Student: The target is the Cupin 2 conserved barrel domain-containing protein from Streptomyces mangrovisoli: MPKVSKLTASRVQQFGPVTDRREDMDGYTVEFVSFAADADLDGPLQALPGGQCPCPHWGYVFAGHVRFVFDDHEEVYETGDAFYTPPGHRPYVDAGTELLQFSPTEQLAELEQAIAKWMSQQQDG

The starting binder is a nanobody: QVQLVETGGGLVQAGGSLRLSCAASGSTDSIYAMGWFRQAPGKEREFVATIYLVDDITYYADSVKGRFTISRDNGKNMVYLQMHSLKPEDTAIYYCAARVFFLFFYREEYNYWGQGTQVTVSS

Predicted starting complex, target first:
Amino acid sequence: MPKVSKLTASRVQQFGPVTDRREDMDGYTVEFVSFAADADLDGPLQALPGGQCPCPHWGYVFAGHVRFVFDDHEEVYETGDAFYTPPGHRPYVDAGTELLQFSPTEQLAELEQAIAKWMSQQQDG
Amino acid sequence: QVQLVETGGGLVQAGGSLRLSCAASGSTDSIYAMGWFRQAPGKEREFVATIYLVDDITYYADSVKGRFTISRDNGKNMVYLQMHSLKPEDTAIYYCAARVFFLFFYREEYNYWGQGTQVTVSS
């Protein structure tokens, strides 16, 4: 696939206030993400040492605000920013945000699998 | 964006067996667990069994341990509930349910539900 747009992404997932449209391209997963409500990863990141995301992201904010919190500082990206988010962050996304991000497919899959495996070891109910 | 369809319900005599199937379609990539719940007339919906798709770890309600087995195909699309040694108190509508995970949409509750299939166990 030489390119992808929101309407052409092969995998579309909408879960409540968040819509993710993604495509795997040459070792990177490209995601267009729309947030109708505030969002974070504090719950899922409990699965990881230090509660931090180890997956790097390259992205662009079409609209809104996203805050990445590191051990000793934070970075805020807003409408019109292109960004690189290194490993070791916790994201906080404001309602109304529309963004694009590229993540290494293998690292993103490992992150999602580690979180899923951790959740399977928690007792239901 | 996930649809669940149950099949396999019916009428069976006490001591008998049934196998329920649940087919998932739509945006199934984010499903990390599938399970079965049941609701008898006049009672609250109760947990029966769950299977986690990443590692096939299973959990069962105490009332069905040793009698029911949850399993799946090699993909994420089909989940089964094999029921043995059925009792009249197993009579209920059985619902398939799915938990979905997406990095910015983590929830601990079952997000999607099927329409249910009736299981009736006669004495």
């Amino acid at each position: 696939m030489p390119k992808v747009s929101k309407l052409t992404a092969s995998r579309v997932q909408q879960f409540g206030p968040v819509t993710d449209r993604r495509e795997d391209m040459d070792g990177y997963t490209v995601e267009f993400v729309s947030f109708a409500a505030d969002a974070d990863l504090d719950g899922p990141l409990q699965a990881l040492p230090g509660g931090q995301c180890p997956c790097p992201h390259w992205g662009y904010v079409f609209a809104g605000h996203v805050r990445f919190v590191f051990d000793d500082h934070e970075e805020v990206y807003e409408t019109g920013d292109a960004f690189y988010t290194p490993p070791g962050h916790r994201p906080y996304v404001d309602a109304g945000t529309e963004l694009l991000q590229f993540s290494p497919t293998e690292q993103l899959a490992e992150l999602e699998q580690a979180i899923a495996k951790w959740m399977s070891q928690q007792q239901d109910g | 964006q996930v649809q669940l369809v149950e099949t396999g319900g019916g009428l069976v005599q006490a001591g008998g067996s049934l196998r329920l199937s649940c087919a998932a379609s739509g945006s199934t990539d984010s499903i990390y667990a599938m399970g079965w719940f049941r609701q008898a007339p006049g009672k609250e919906r109760e947990f029966v069994a769950t299977i986690y798709l990443v590692d096939d770890i299973t959990y069962y309600a105490d009332s069905v341990k040793g009698r029911f087995t949850i399993s799946r195909d090699n993909g994420k699309n089909m989940v089964y509930l094999q029921m043995h040694s059925l009792k009249p108190e197993d009579t209920a509508i059985y619902y398939c349910a799915a938990r979905v995970f997406f990095l910015f949409f983590y929830r601990e509750e079952y997000n999607y539900w099927g329409q249910g299939t009736q299981v009736t166990v006669s004495s």

Where do they meet?

Tutor: The binder's CDR3 loop covers a largely hydrophobic surface around target Phe15, Val18, Phe35 and Leu41. CDR2 lies along the target's last helix and tail, around Ser120. Numbering is sequential along each chain, and all substitutions are in the binder. These structures and outcomes are predicted rather than measured, so real binding may differ.

Student: Do V100I, F105Y and Y106L in CDR3 undermine what the starting design does well?

Tutor: No, they are predicted to build on it, and this candidate becomes the running best. Each position keeps its target partners: Phe15 for Ile100, Phe15 through Pro17 for Tyr105, and Pro44 and Met119 for Leu106. Elsewhere, binder Tyr52 trades target Met119 for a hydrogen bond to Gln123, and binder Arg99 loses its salt bridge to target Asp124. The hydrophobic fit may be closer, but no single substitution can take the credit.

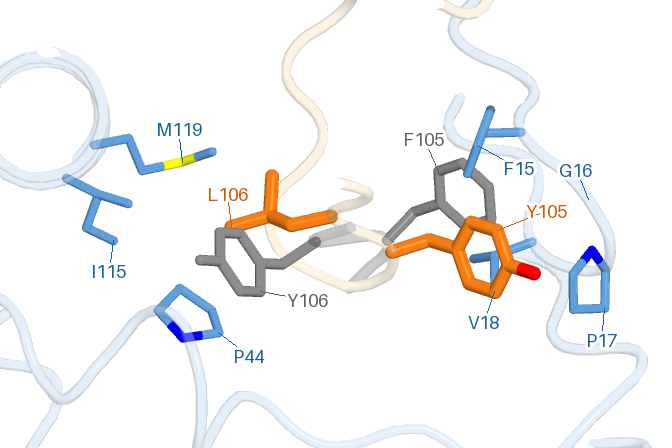
F105Y and Y106L near target Phe15, Pro17, Pro44 and Met119, with old side chains gray, new ones orange and target residues blue. Throughout, dashed lines are the polar contacts of just the one model drawn; the text counts only contacts that most of the models share.

Student: Assess whether F104V, Y105F and N111D damage binding.

Tutor: They do; predicted binding suffers badly, with no reliable pose. Binder Phe104 fills a pocket lined by target Phe35, Leu41, Pro91 and Val93, and valine is probably too small for it. The lost hydroxyl and added charge at the other two positions may also matter.

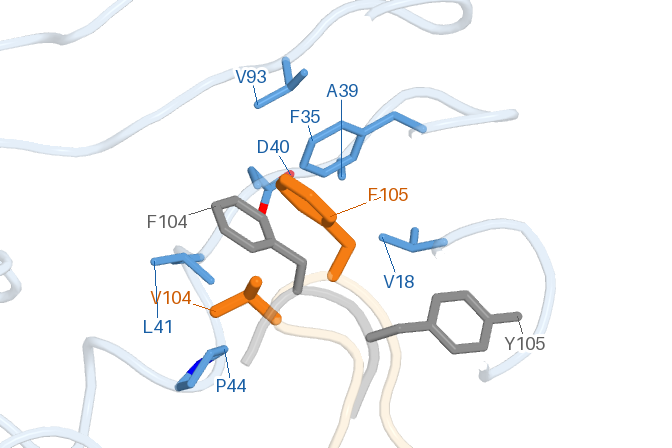
F104V and Y105F laid onto the earlier pose, near target Phe35, Leu41 and Val93.

Student: Does Y59L in CDR2 strengthen or weaken the complex?

Tutor: It weakens the modelled complex sharply, leaving the binder's placement uncertain. Binder Tyr59 hydrogen-bonds to the backbone of target Ser120 and Gln123 and rests against the latter. Leucine has neither the reach nor the hydroxyl, which likely costs that anchor.

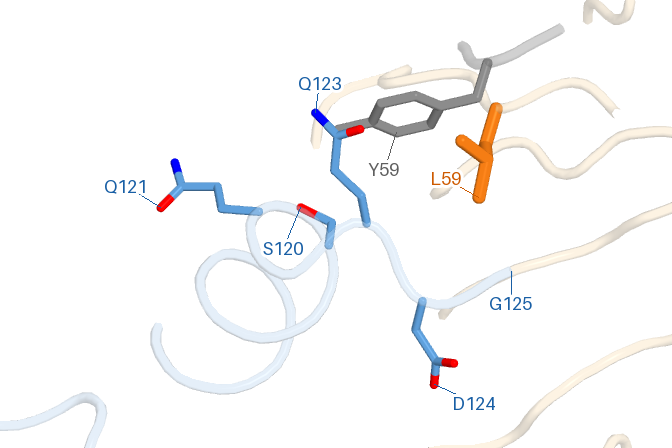
Y59L beside target Ser120, Gln123 and Asp124.

Student: Are F102G, L106Y and E108D an upgrade over the running best?

Tutor: No, they are a steep predicted downgrade, without a settled pose. Binder Phe102 covers target Val18 and Asp20, and glycine removes that ring while loosening the loop. It is the likeliest culprit, since binder Tyr106 is the starting residue and Glu108 has no steady partner.

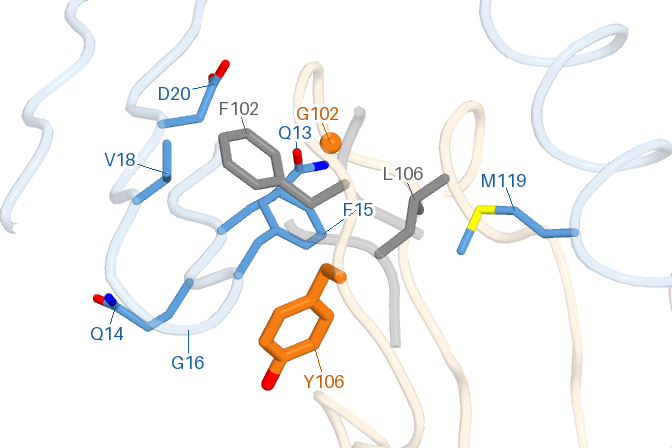
F102G and L106Y near target Val18, Asp20 and Met119.

Student: Does F104W undermine what the running best already does well?

Tutor: No, it builds on it in the prediction and is carried forward. Binder Trp104 keeps the pocket contacts of phenylalanine and also reaches target Val18, suggesting that the larger ring fills the space better. Neighbouring binder Leu103 trades target Glu112 for Leu41 and Pro44, while binder Ser27 loses a hydrogen bond to target Val12.

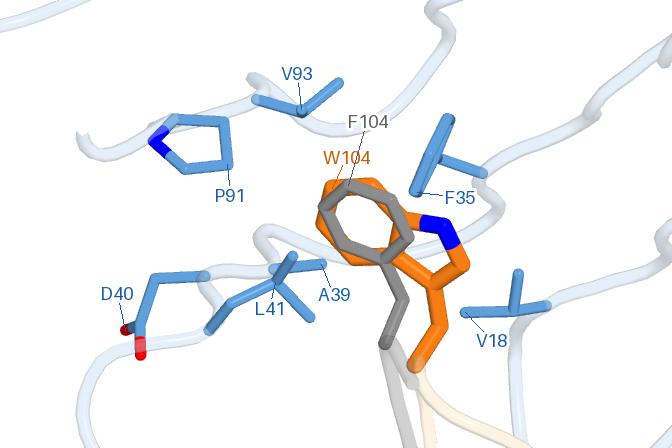
F104W among target Val18, Phe35, Leu41, Pro91 and Val93.

Student: Assess whether Y32E in CDR1 and L103I in CDR3 damage binding.

Tutor: They don't; computed binding improves, and both join the running best. Binder Glu32 lies against target Met119, as tyrosine does. Binder Ile103 keeps target Leu41 and Pro44 and adds Ile115, so its branching may suit this patch, though the two effects cannot be separated.

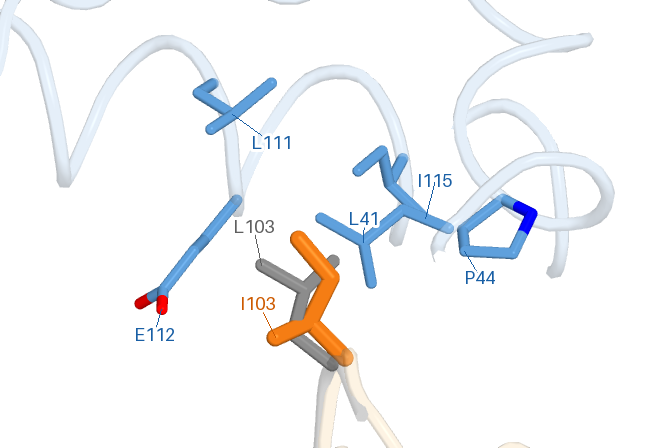
L103I near target Leu41, Pro44 and Ile115.

Student: Do D55K, F101T and I103L strengthen or weaken the complex?

Tutor: They are expected to weaken it greatly, and no clear pose emerges. Lysine reverses the charge of binder Asp55, which hydrogen-bonds to target Ser120. Threonine offers much less surface than binder Phe101 to the target helix at Glu112, Ile115, Ala116 and Met119. Either could hurt, as could undoing Ile103.

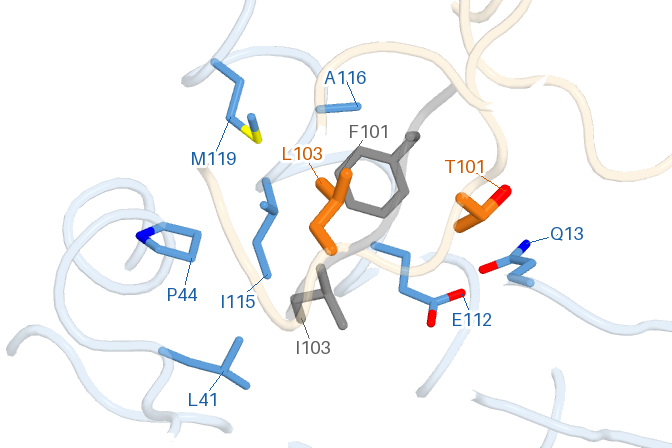
I103L and F101T near target Leu41, Glu112, Ile115 and Met119.

Student: Is Y105P an upgrade for binding?

Tutor: No, it is a large predicted downgrade, with no dependable placement. Binder Tyr105 lies across target Phe15, Gly16 and Pro17. Proline removes that aromatic face and restricts the backbone, possibly disturbing binder Trp104 next door.

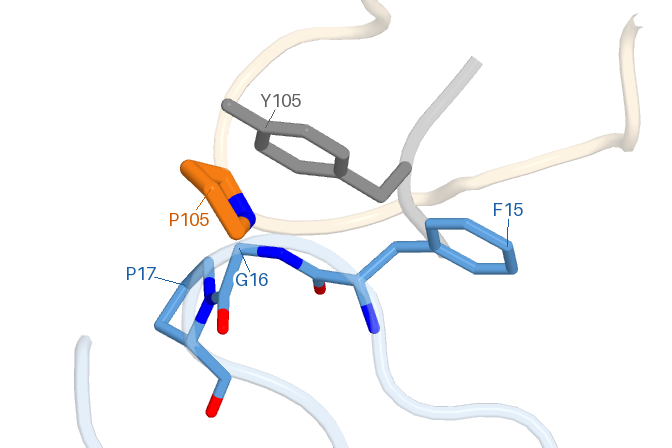
Y105P laid onto the earlier pose, beside target Phe15, Gly16 and Pro17.

Student: Do D29T, T50A and I57V undermine the running best?

Tutor: Yes, they severely undermine predicted binding. Binder positions 29 and 57 only graze target Arg11 and Ser120, respectively, before and after, and Ala50 gives up a faint contact with target Gln123. These contacts don't explain so large a drop.

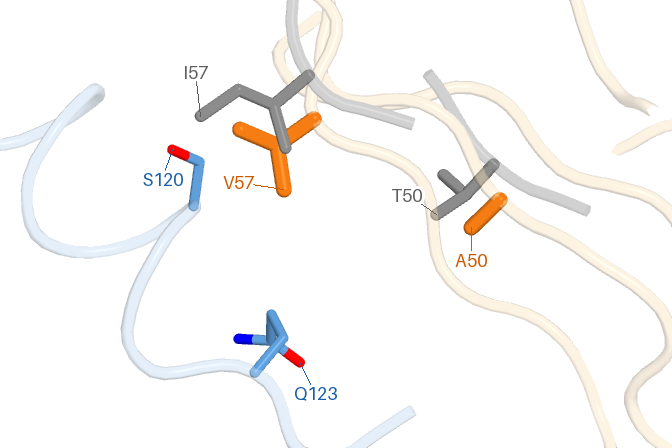
I57V and T50A near target Ser120 and Gln123.

Student: Assess whether E32F damages binding.

Tutor: It doesn't; modelled binding is stable, and the running best keeps Glu32. Phenylalanine retains target Met119 and adds Ala116 without clear benefit, suggesting that this position tolerates quite different side chains.

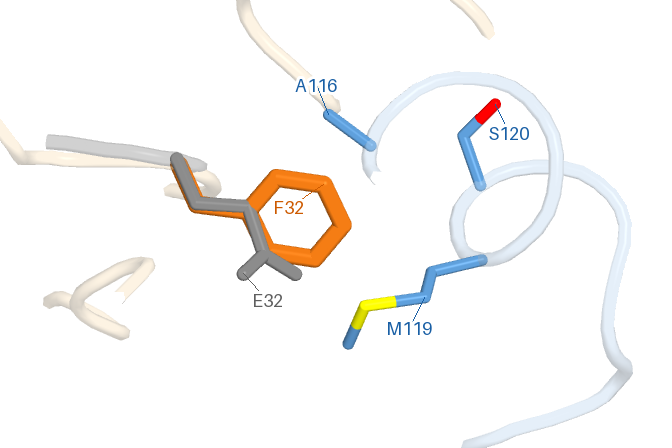
E32F beside target Ala116, Met119 and Ser120.

Student: Do D29E and D55M strengthen or weaken the complex?

Tutor: They weaken it heavily in the prediction, leaving the pose unresolved. Binder Asp29 merely brushes target Arg11, and glutamate preserves its charge. Suspicion falls more on methionine, a poor replacement for binder Asp55 in the hydrogen bond to target Ser120.

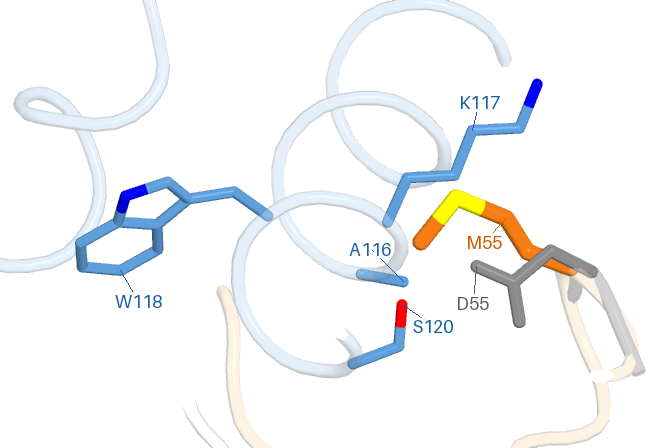
D55M laid onto the earlier pose, near target Lys117 and Ser120.

Student: Are I100N, W104V and N111D an upgrade?

Tutor: No, this candidate is a major computed downgrade and has no trustworthy pose. Binder Ile100 and Asn111 both touch target Phe15, whose ring probably suits their more polar replacements less well. Valine would also leave much of the tryptophan's pocket empty.

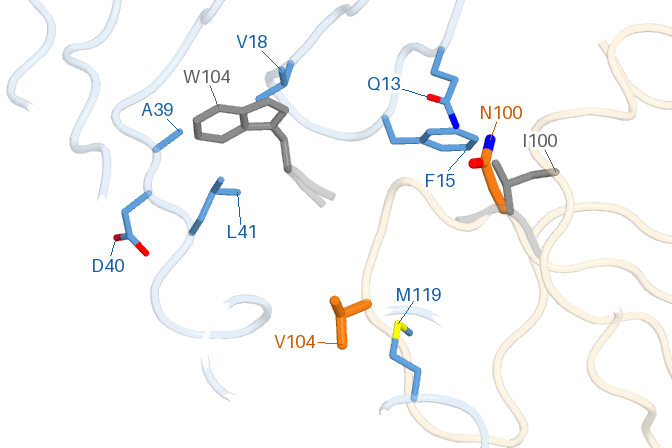
W104V and I100N laid onto the earlier pose, near target Phe15, Val18 and Leu41.

Student: Does E108G undermine what the running best does well?

Tutor: No, it is predicted to keep pace, and the running best stands. Neither residue has a steady target contact at this CDR3 position, which may be why. Elsewhere, binder Tyr59 gains target Asp124, and binder Phe101 loses target Met119.

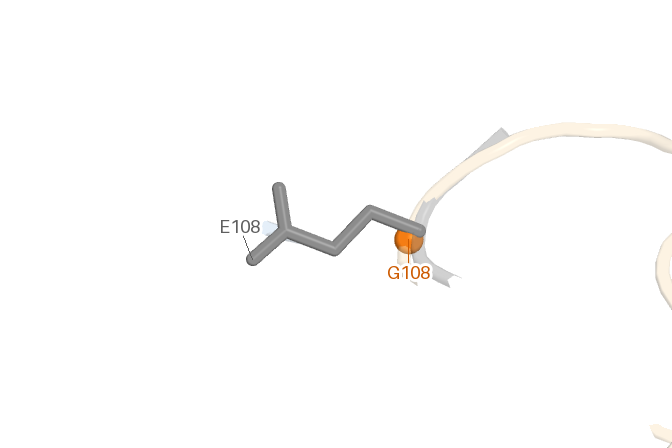
E108G, with no target residue close enough to draw.

Student: Assess whether E32Y, F101L and E108G damage binding.

Tutor: They don't; predicted binding improves, and all three are carried forward. Binder Tyr32 keeps target Met119, which Gly108 now grazes. Binder Leu101 holds target Glu112 and Ile115 but gives up Ala116, Met119 and a backbone hydrogen bond to Gln13. Binder Tyr52 and Tyr112 gain target Met119 and Phe15, respectively, while binder Ile103 and Leu106 lose some packing. The loops may settle better overall, but this mixed exchange offers no clear explanation.

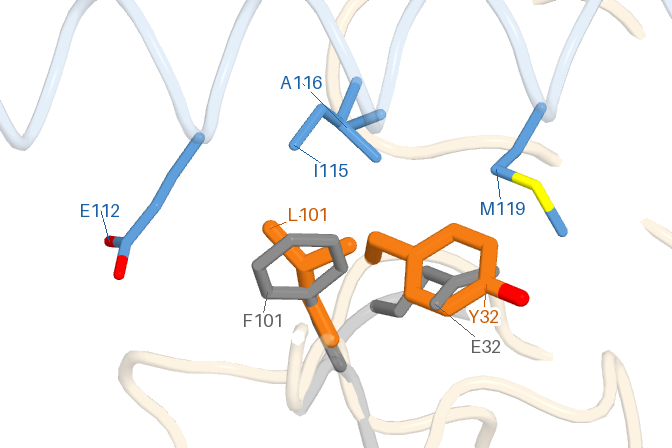
F101L and E32Y near target Glu112, Ile115, Ala116 and Met119.

Student: Does D55H strengthen or weaken the complex?

Tutor: It weakens the modelled complex markedly. The hydrogen bond to target Ser120 disappears, and histidine finds no steady partner. The pose shifts, separating binder Tyr52 from target Met119 and binder Val54 from target Lys117. This lone substitution suggests that the small aspartate helps hold CDR2 against the helix.

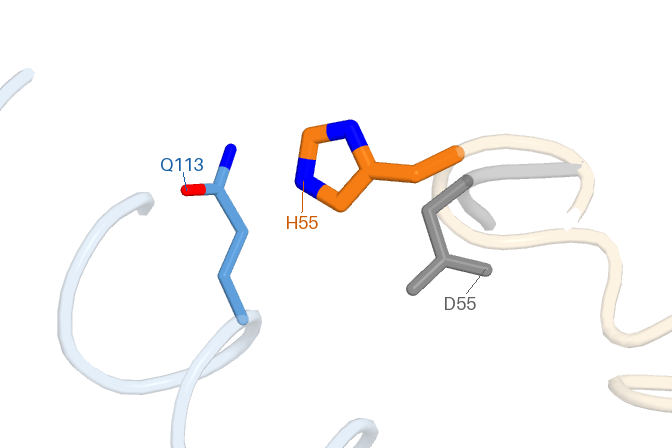
D55H near target Gln113, with the old binder laid onto the new pose.

Student: Are Y52Q, D55Q and N111T an upgrade over the running best?

Tutor: No, a large downgrade is expected. Binder Gln52 keeps target Ser120 but loses Met119, and binder Gln55 leans on target Lys117 instead of bonding to Ser120. Binder Tyr59 loses its bond to that serine too. Since binder Thr111 still meets target Phe15, the damage probably lies in CDR2.

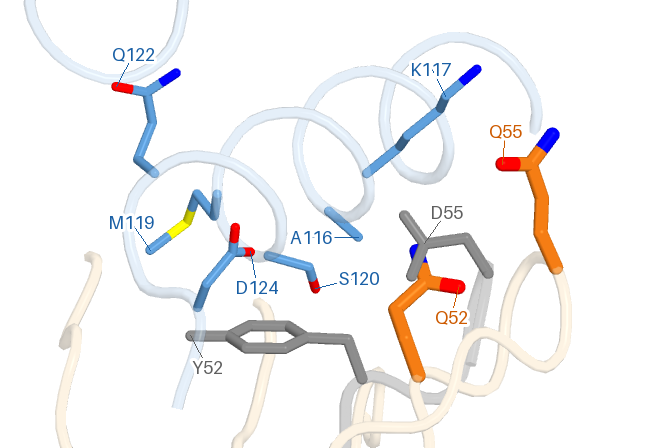
Y52Q and D55Q near target Lys117, Met119 and Ser120.

Student: Do S30W, Y59F and Y112L undermine the running best?

Tutor: Yes, computed binding falls a long way. Binder Trp30 touches target Gln13 and Arg22 but forfeits serine's hydrogen bond to Gln13. Binder Phe59, lacking the hydroxyl, loses the bond to target Ser120 and sits against Asp124 and Gly125. Binder Leu112 lets go of target Phe15. The new packing apparently cannot repay these losses.

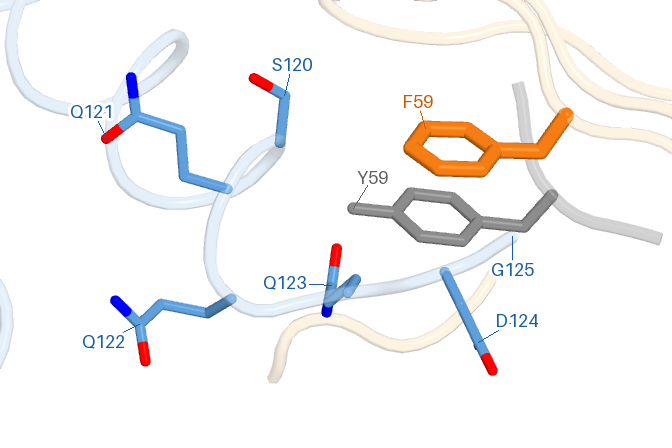
Y59F beside target Ser120, Asp124 and Gly125.

Student: Assess whether V54Y, F102D and W104T damage binding.

Tutor: They do; predicted binding suffers greatly, and no convincing pose remains. Aspartate replaces binder Phe102 beside target Phe15, Val18 and Asp20, where like charges may repel. Threonine likely underfills the tryptophan's pocket, and tyrosine may crowd target Ala116 and Lys117, where binder Val54 rests.

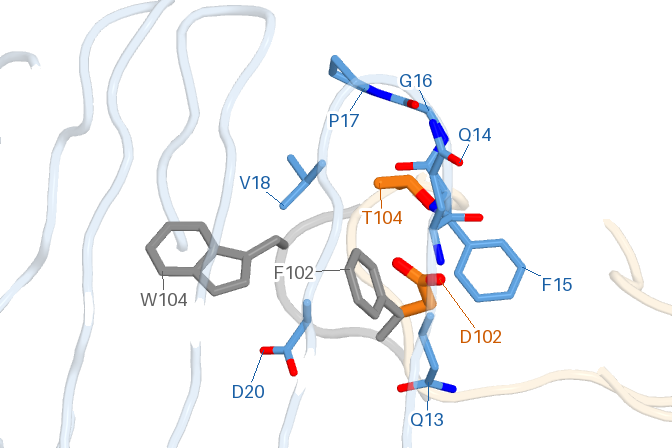
W104T and F102D laid onto the earlier pose, near target Phe15, Val18 and Asp20.

Student: Which candidate is best overall?

Tutor: The one carrying V100I, F101L, L103I, F104W, F105Y, Y106L and E108G, with position 32 back at tyrosine. It is predicted to bind far better than the start, with a confidently modelled interface: QVQLVETGGGLVQAGGSLRLSCAASGSTDSIYAMGWFRQAPGKEREFVATIYLVDDITYYADSVKGRFTISRDNGKNMVYLQMHSLKPEDTAIYYCAARILFIWYLRGEYNYWGQGTQVTVSS

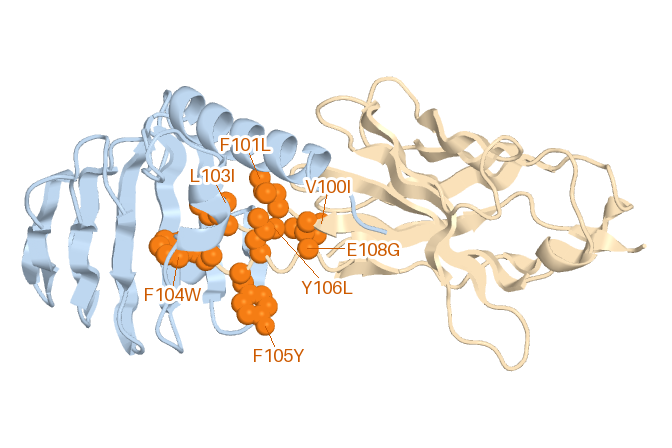
The whole final complex, target pale blue and binder pale orange, with side chains that differ from the start as orange spheres.

Student: What does this target want from a binder?

Tutor: The predictions favor a hydrophobic CDR3 paired with a hydrogen-bonding CDR2. Binder position 104 does best with tryptophan in the pocket by target Phe35 and Leu41. Aromatic rings at binder 102 and 105 cover the target's Phe15 region, and aliphatic side chains suit binder 100, 101, 103 and 106, although that evidence comes from grouped substitutions. Binder Asp55 and Tyr59 supply the hydrogen bonds to target Ser120, while binder 32 and 108 are more forgiving. The predictions argue against small or polar residues at binder 102 and 104, proline at 105, and replacing Asp55 or Tyr59.